# Nanobody changes against a Rhodococcus SnoaL-like protein

The target is a SnoaL-like domain-containing protein from an unclassified Rhodococcus.

Target sequence: MMTVPSSVTRLEAAINSHNAEEIAACFSLDYVSEVPQYPVRNFIGRETVERNWTKLLARTPDLRARVLRSAINGGEVWSEWEMEGSTTDGAPAVIAGPVIWRTDADGLISWARFYLDPVTSDPTPLP

Starting nanobody, numbered sequentially along the chain: EVQLVESGGGLVQAGGSLRLSCVASGINVRDSALAWYRQPPGNERDWVATILYELTAYADSVKGRFTVSRDNAKNTLYLQMNSLEPEDTATYYCWDPRNDIWGQGTLVTVSS

Computed backbone of the complex, before any changes:
Amino acid sequence: MMTVPSSVTRLEAAINSHNAEEIAACFSLDYVSEVPQYPVRNFIGRETVERNWTKLLARTPDLRARVLRSAINGGEVWSEWEMEGSTTDGAPAVIAGPVIWRTDADGLISWARFYLDPVTSDPTPLP
Amino acid sequence: EVQLVESGGGLVQAGGSLRLSCVASGINVRDSALAWYRQPPGNERDWVATILYELTAYADSVKGRFTVSRDNAKNTLYLQMNSLEPEDTATYYCWDPRNDIWGQGTLVTVSS
């Protein structure tokens, strides 16, 4: 019997509502965001969550997110995501990857590591 | 095993300054996210400041008065508190959000 952690279902629903304020409300005030593949994208704070998602939703107004699977390991929540949509000029935008987070006592995401990356059709093989 | 040990608290008059320290073991402060919280007497813990690499963020109530920093060689997190007010009276804790580890706290009392 598998249950999806409530923090995962809440964030998925908030993203699909296209409401950046609702997305930000899934995160704690002091939220720490790490992006290990792109450390320049690290940030602190719920306000920046709202600001970043406002920009993303404006560029990709048809964005849809889905969680493929999730798990709990001790105090950590692991989930695999796919997001797809089109930029305002009609080009496809597809993002995929895992995310790891913890929630605080109120159930808000207080720390996360995001491993989301654009899906490319580049035929160049990896080394 | 991550451990965080705060020190530097004490009694200070309003308008004064204090520097708190949090010595870490089991993690490197260089590449950790670390935070300061405070718990005023009879109240819940309130966020004060967070640092991650060069990024810092502060609660509105302390902006411009408090500065979070670290010394990677000493594996120590600092909180420089200036222009202290009686409302800053609290037990101050450091916190590691990745591991959900808290220190034992250090008491700061600001007298009018």
């Amino acid at each position: 019997m598998m249950t999806v952690p409530s923090s995962v279902t809440r964030l998925e629903a908030a993203i699909n509502s296209h409401n950046a304020e609702e997305i930000a409300a899934c995160f704690s005030l002091d939220y720490v965001s790490e992006v290990p593949q792109y450390p320049v994208r690290n940030f602190i704070g719920r306000e920046t969550v709202e600001r970043n998602w406002t920009k993303l939703l404006a560029r990709t107004p048809d964005l849809r997110a889905r969680v493929l699977r999730s798990a709990i390991n001790g105090g950590e929540v692991w989930s695999e995501w796919e997001m797809e949509g089109s930029t305002t000029d009609g080009a496809p935008a597809v993002i995929a990857g895992p995310v790891i987070w913890r929630t605080d006592a109120d159930g808000l995401i207080s720390w996360a590591r995001f491993y989301l990356d654009p899906v490319t059709s580049d035929p160049t093989p990896l080394p | 095993e991550v451990q965080l040990v705060e020190s530097g608290g004490g009694l200070v008059q309003a308008g004064g300054s204090l520097r708190l320290s949090c010595v870490a073991s089991g993690i490197n402060v260089r590449d950790s996210a670390l935070a300061w919280y405070r718990q005023p007497p009879g109240n819940e813990r309130d966020w004060v400041a967070t640092i991650l690499y060069e990024l810092t963020a502060y609660a509105d109530s302390v902006k411009g008065r408090f500065t979070v920093s670290r010394d990677n060689a000493k594996n120590t997190l600092y909180l420089q508190m200036n222009s202290l007010e009686p409302e800053d009276t609290a037990t101050y804790y450091c916190w590691d959000p990745r591991n959900d580890i808290w220190g034992q706290g250090t008491l700061v009392t600001v007298s009018s």

All structures and binding effects here are model predictions, so experiments might show something different.

## Leu55Tyr and Ala57Gln

Q: Does the Leu55Tyr, Ala57Gln candidate show enhanced predicted affinity over the template, our best design so far?

A: No, greatly diminished. In the template's CDR2 loop, Leu55 rests against target Asn42 and Phe43, and Ala57 against target Ile44. With these larger, more polar replacements, the nanobody finds no convincing placement. Either change could be responsible.

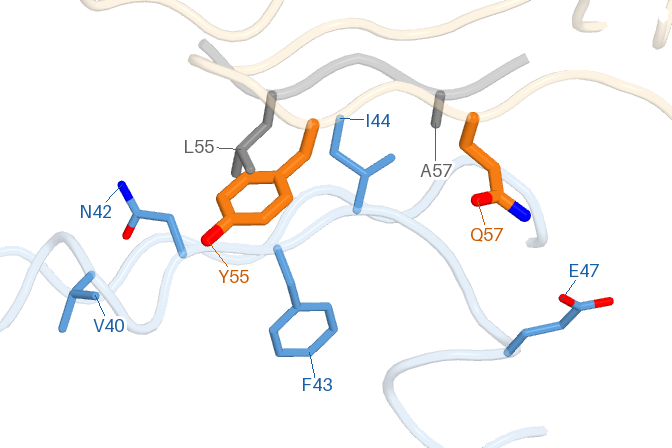
Leu55Tyr and Ala57Gln near target Asn42, Phe43 and Ile44, with old side chains gray, new ones orange and target residues blue. The close-ups each come from a single predicted structure, whose polar contacts are dashed; the discussion ignores those that don't recur across predictions.

## Pro97Trp

Q: Is the Pro97Trp candidate expected to hold the target more tightly?

A: Seemingly not; its grip loosens. Pro97, in CDR3, only grazes the target. Tryptophan lies against target Val32, Ser110 and Trp111 and makes a backbone hydrogen bond to Arg102, while binder Tyr53 gains contact with target Pro39. But framework Tyr37 loses its hydrogen bond to target Asp30, and framework Trp47 leaves target Leu29. Fitting the bulky ring may cost more than it gains.

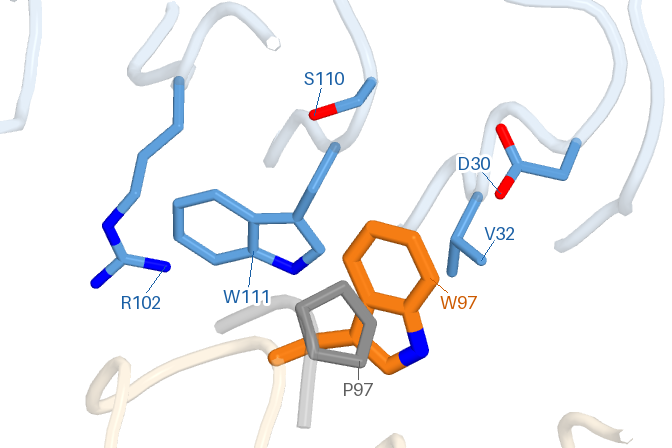
Pro97Trp beside target Val32, Arg102, Ser110 and Trp111.

## Leu52Phe and Ala57Met

Q: Is predicted binding better after Leu52Phe and Ala57Met, or not?

A: Better, yes. In CDR2, Leu52 meets only target Asn42, whereas phenylalanine also reaches Val32, Glu34 and Ile44. Methionine at 57 keeps alanine's contact with target Ile44 and extends to Gly45. Both nonpolar side chains probably bury more surface, though we cannot divide the credit. Both changes enter the template.

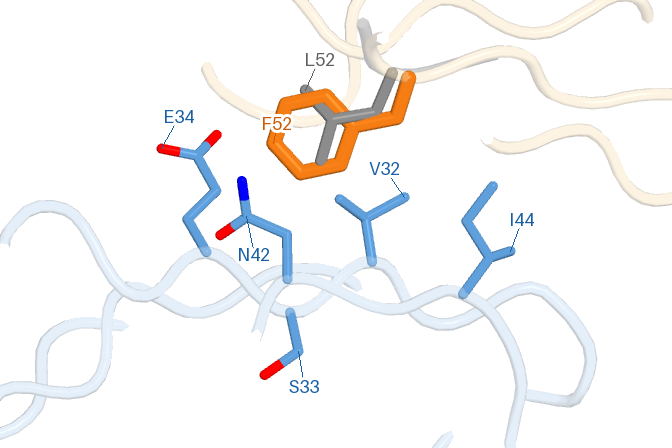
Leu52Phe among target Val32, Glu34, Asn42 and Ile44.

## Tyr53Asp

Q: Does Tyr53Asp improve modelled binding, or is it a liability?

A: It's a severe liability. Tyr53, in CDR2, only brushes target Asn42, yet with aspartate there the complex has no reliable arrangement. So faint a contact does not explain the loss; perhaps tyrosine supports the loop's shape.

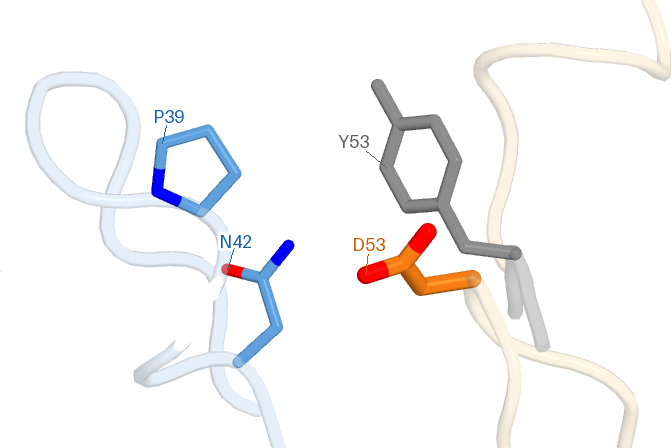
Tyr53Asp laid onto the template's pose, near target Pro39 and Asn42.

## Thr50Ser and Leu55Pro

Q: In what direction, if any, would Thr50Ser and Leu55Pro move predicted binding?

A: Steeply downward. Binder Thr50 sits against target Ile44, and Leu55 now covers target Asn42, Phe43 and Ile44. The candidate has no dependable docking position. Serine lacks threonine's methyl group, and proline shortens the side chain and constrains the backbone, so either could undermine CDR2's fit.

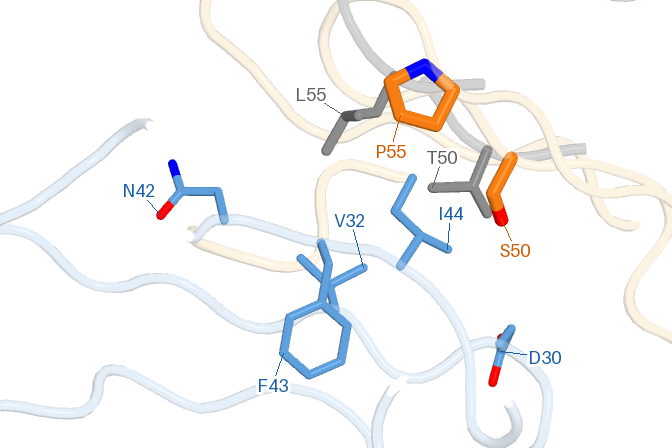
Thr50Ser and Leu55Pro near target Asn42, Phe43 and Ile44.

## Pro97Thr and Asp100Glu

Q: Does the Pro97Thr, Asp100Glu candidate show enhanced computed affinity?

A: No, sharply diminished. Threonine at 97 settles against target Trp111, which proline only skims. Further along CDR3, the longer glutamate keeps Asp100's contact with target Arg102 and adds a salt bridge to it. These apparent gains leave the result unexplained, and they show that a new charge pair guarantees nothing.

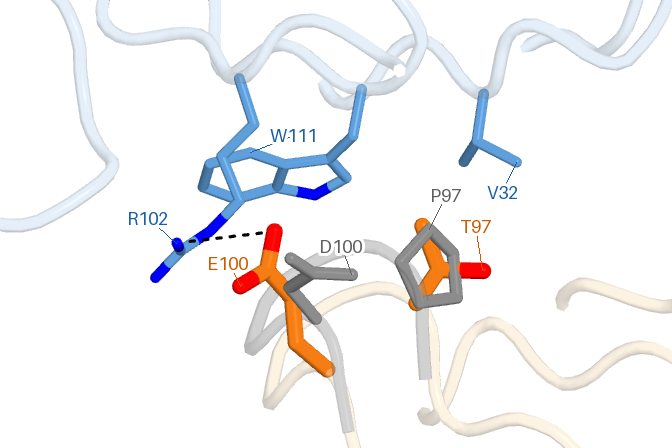
Pro97Thr and Asp100Glu with target Val32, Arg102 and Trp111.

## Phe52Tyr and Leu55Thr

Q: Do Phe52Tyr and Leu55Thr tighten the predicted hold on the target?

A: Seemingly not; the grip loosens a great deal. Tyrosine keeps phenylalanine's contacts and adds hydrogen bonds to target Glu34 and Asn42. Binder Pro97 also engages target Val32, Arg102 and Trp111 more closely. However, the shorter Thr55 retains only target Ile44, giving up Asn42 and Phe43. That lost packing may outweigh the gains, or burying tyrosine's hydroxyl may itself be costly.

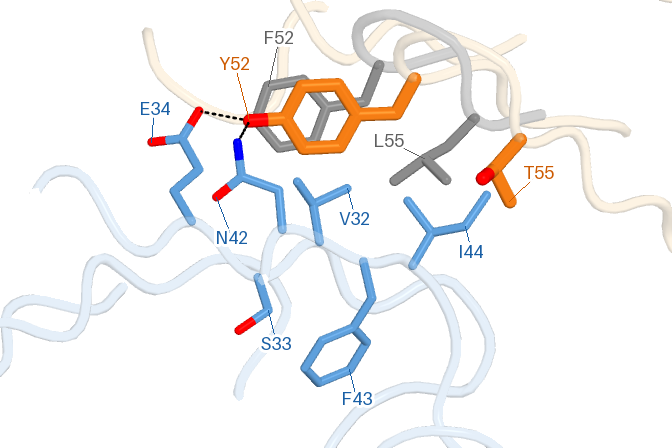
Phe52Tyr and Leu55Thr beside target Glu34, Asn42, Phe43 and Ile44.

## Pro97Tyr

Q: After Pro97Tyr, is modelled binding better, or not?

A: Better, yes. Where proline makes only glancing contact, tyrosine nestles against target Asp30, Val32 and Trp111 and hydrogen-bonds to Asp30, including its backbone. Binder Phe52 slips off target Ile44, but the framework contacts that tryptophan disrupts survive. A slimmer ring with a polar tip appears to suit this partly hydrophobic, partly acidic spot. Tyr97 joins the template.

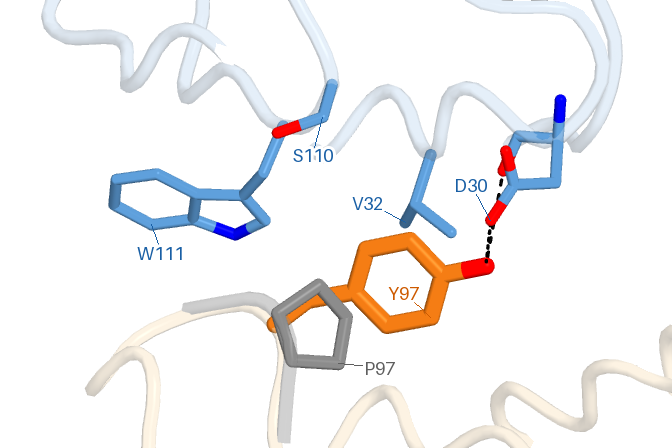
Pro97Tyr beside target Asp30, Val32 and Trp111.

## Thr50Asp and Tyr97Thr

Q: Do Thr50Asp and Tyr97Thr improve predicted binding, or are they a liability?

A: Together they're a major liability. No trustworthy complex emerges. Aspartate would put a charge where Thr50 meets the target's nonpolar Ile44, and threonine at 97 seems too short to replace tyrosine's bonds to target Asp30. Either could be enough.

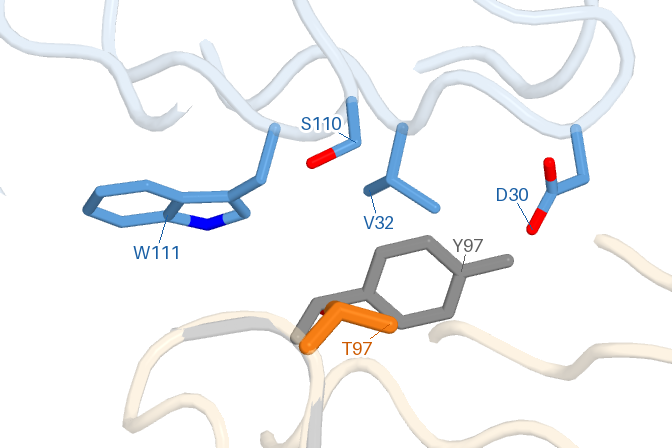
Tyr97Thr laid onto the template's pose, near target Asp30, Val32 and Trp111.

## Thr56Ile

Q: Which way, if any, would Thr56Ile move computed binding?

A: No direction; it stays about where it is. Threonine and isoleucine at this CDR2 position both lie at the fringe of target Ile44, so the extra hydrophobic surface probably has little to bury against. The template keeps Thr56.

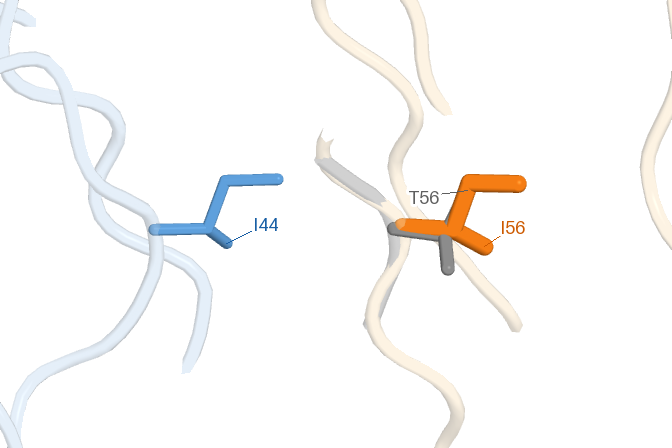
Thr56Ile near target Ile44.

## Tyr53Gln and Asp100Gly

Q: Does the Tyr53Gln, Asp100Gly candidate show enhanced predicted affinity?

A: No, greatly diminished. Its position on the target becomes uncertain. Glutamine removes the aromatic ring near target Asn42, and glycine removes the side chain that leans on target Arg102. The result echoes Tyr53Asp, but glycine's flexibility could also contribute.

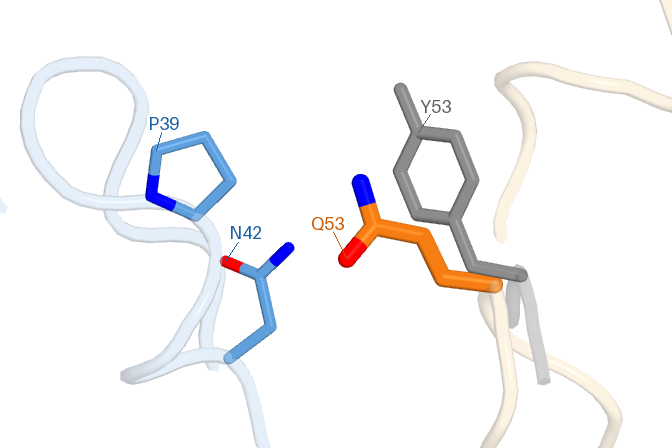
Tyr53Gln laid onto the template's pose, near target Pro39 and Asn42.

## Asp100Gln

Q: Is the Asp100Gln candidate expected to grip the target more tightly?

A: Seemingly yes. Glutamine preserves the packing against target Arg102 and adds hydrogen bonds to that residue and to the backbone of target Thr103. Binder Tyr97 loses its bond to the backbone of target Asp30 but keeps the side-chain bond. Unlike aspartate or glutamate, glutamine's amide can donate as well as accept hydrogen bonds, which may matter more here than charge. Gln100 is carried forward.

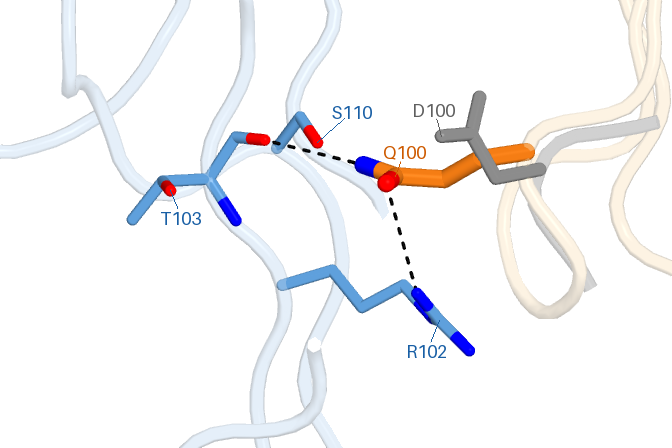
Asp100Gln beside target Arg102 and Thr103.

## Thr56Pro

Q: Is predicted binding better after Thr56Pro, or not?

A: Not. It's far worse. Thr56 hardly meets target Ile44, yet proline leaves the nanobody without a credible binding position. Since isoleucine is tolerated, the likely trouble is the backbone: proline restricts its angles and removes an amide hydrogen, potentially distorting CDR2.

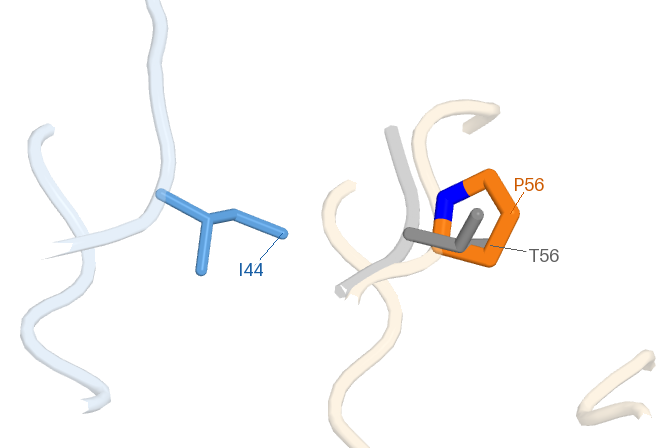
Thr56Pro laid onto the template's pose, near target Ile44.

## Tyr53His

Q: Does Tyr53His improve computed binding, or is it a liability?

A: It's a serious liability. The binding arrangement again becomes unreliable, although histidine is aromatic too. Tyrosine's light touch on target Asn42 offers no explanation. Its larger, less polar ring may provide support that none of the tested replacements can.

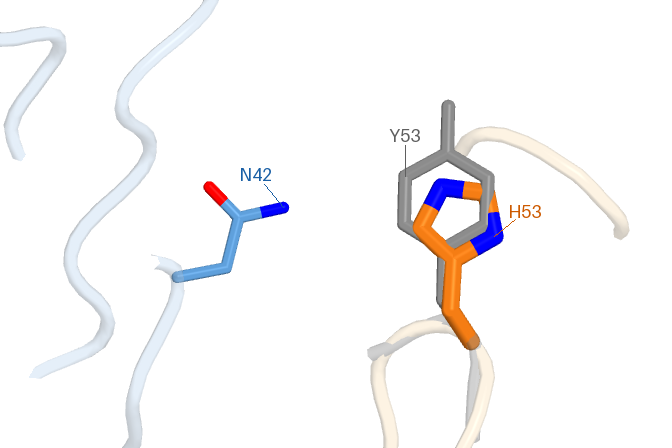
Tyr53His laid onto the template's pose, near target Asn42.

## Phe52Ala

Q: In what direction, if any, would Phe52Ala move predicted binding?

A: Far downward. Phenylalanine spans target Val32, Glu34 and Asn42. With alanine, the nanobody docks differently and position 52 meets only target Ile44. This suggests that a bulky side chain here helps seat the binder.

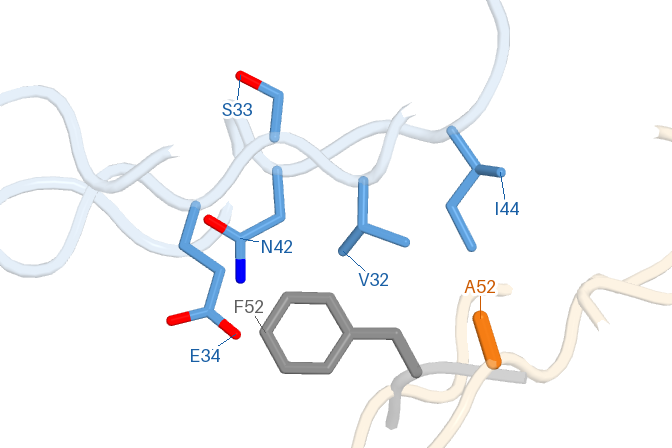
Phe52Ala with target Val32, Glu34, Asn42 and Ile44.

## Thr50Met and Asn99Asp

Q: Does the Thr50Met, Asn99Asp candidate show enhanced modelled affinity?

A: No, much diminished. Methionine keeps threonine's contact with target Ile44, while in CDR3, Asn99's faint touch on target Arg102 gives way to no lasting contact. Binder Phe52 regains target Ile44 and Met57 reaches target Asp30. However, binder Tyr37, Trp47 and Leu55 lose their respective links to target Asp30, Leu29 and Asn42. The longer methionine may shift the interface, though Asp99 could share the blame.

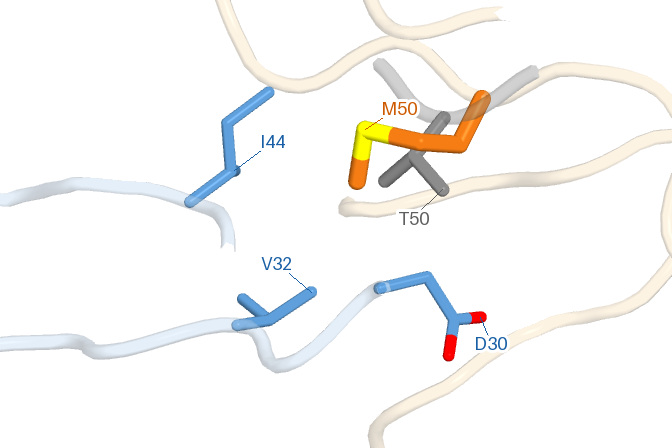
Thr50Met near target Asp30, Val32 and Ile44.

## Tyr97Ile

Q: Is the Tyr97Ile candidate predicted to hold the target more tightly?

A: Seemingly not; its grip loosens greatly. Isoleucine still meets target Trp111 but loses tyrosine's packing on Asp30 and Val32 and its hydrogen bond to Asp30. Hydrophobicity alone appears insufficient without tyrosine's reach and hydroxyl.

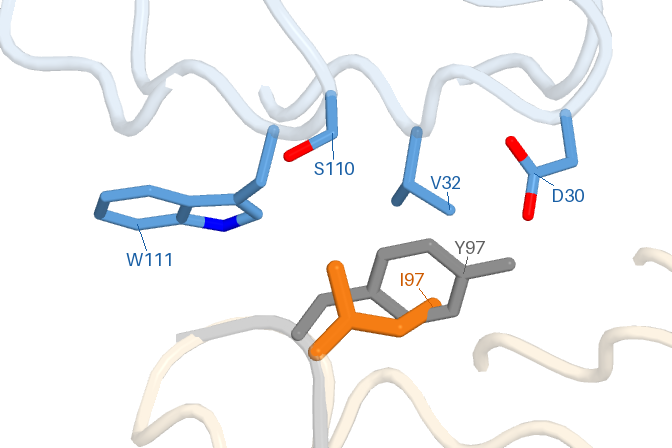
Tyr97Ile with target Asp30, Val32 and Trp111.

## What the predictions favor

The best design carries Leu52Phe, Ala57Met, Pro97Tyr and Asp100Gln. Its predicted binding is far better than the starting nanobody's, and its interface is modelled with confidence.

Final sequence: EVQLVESGGGLVQAGGSLRLSCVASGINVRDSALAWYRQPPGNERDWVATIFYELTMYADSVKGRFTVSRDNAKNTLYLQMNSLEPEDTATYYCWDYRNQIWGQGTLVTVSS

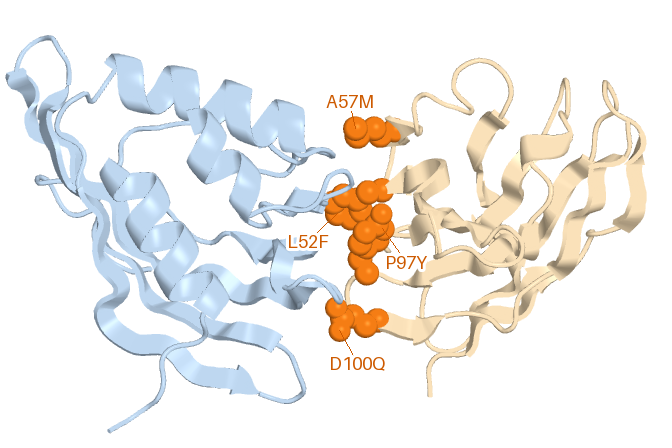
The whole final complex, with the target pale blue, the binder pale orange and side chains that differ from the start as orange spheres.

In CDR2, the predictions favor nonpolar coverage: Phe52 across target Val32, Glu34 and Asn42, and Leu55 and Met57 along the target loop from Asn42 to Gly45, with compact Thr50 against Ile44. In CDR3, they favor side chains that both pack and hydrogen-bond: Tyr97 reaching target Asp30 past Val32 and Trp111, and neutral Gln100 engaging target Arg102 and Thr103.

Unchanged residues complete the interface. Binder Ala33 meets target Val32. Binder Arg98 rests on target Trp111, makes a backbone hydrogen bond to Arg102 and forms a salt bridge, now with Glu76 rather than Glu34, despite the like charge of target Arg113 nearby. Framework Tyr37 and Trp47 hold target Asp30 and Leu29, and both candidates that lose Tyr37's bond and Trp47's contact with Leu29 fare worse.

The predictions argue against replacing Tyr53, shrinking Phe52, putting proline at 56, or using tryptophan or isoleucine at 97. Replacing Thr50 or Leu55 also looks risky, although those positions are tested only in paired changes. An added hydrogen bond or salt bridge is no assurance of better predicted binding.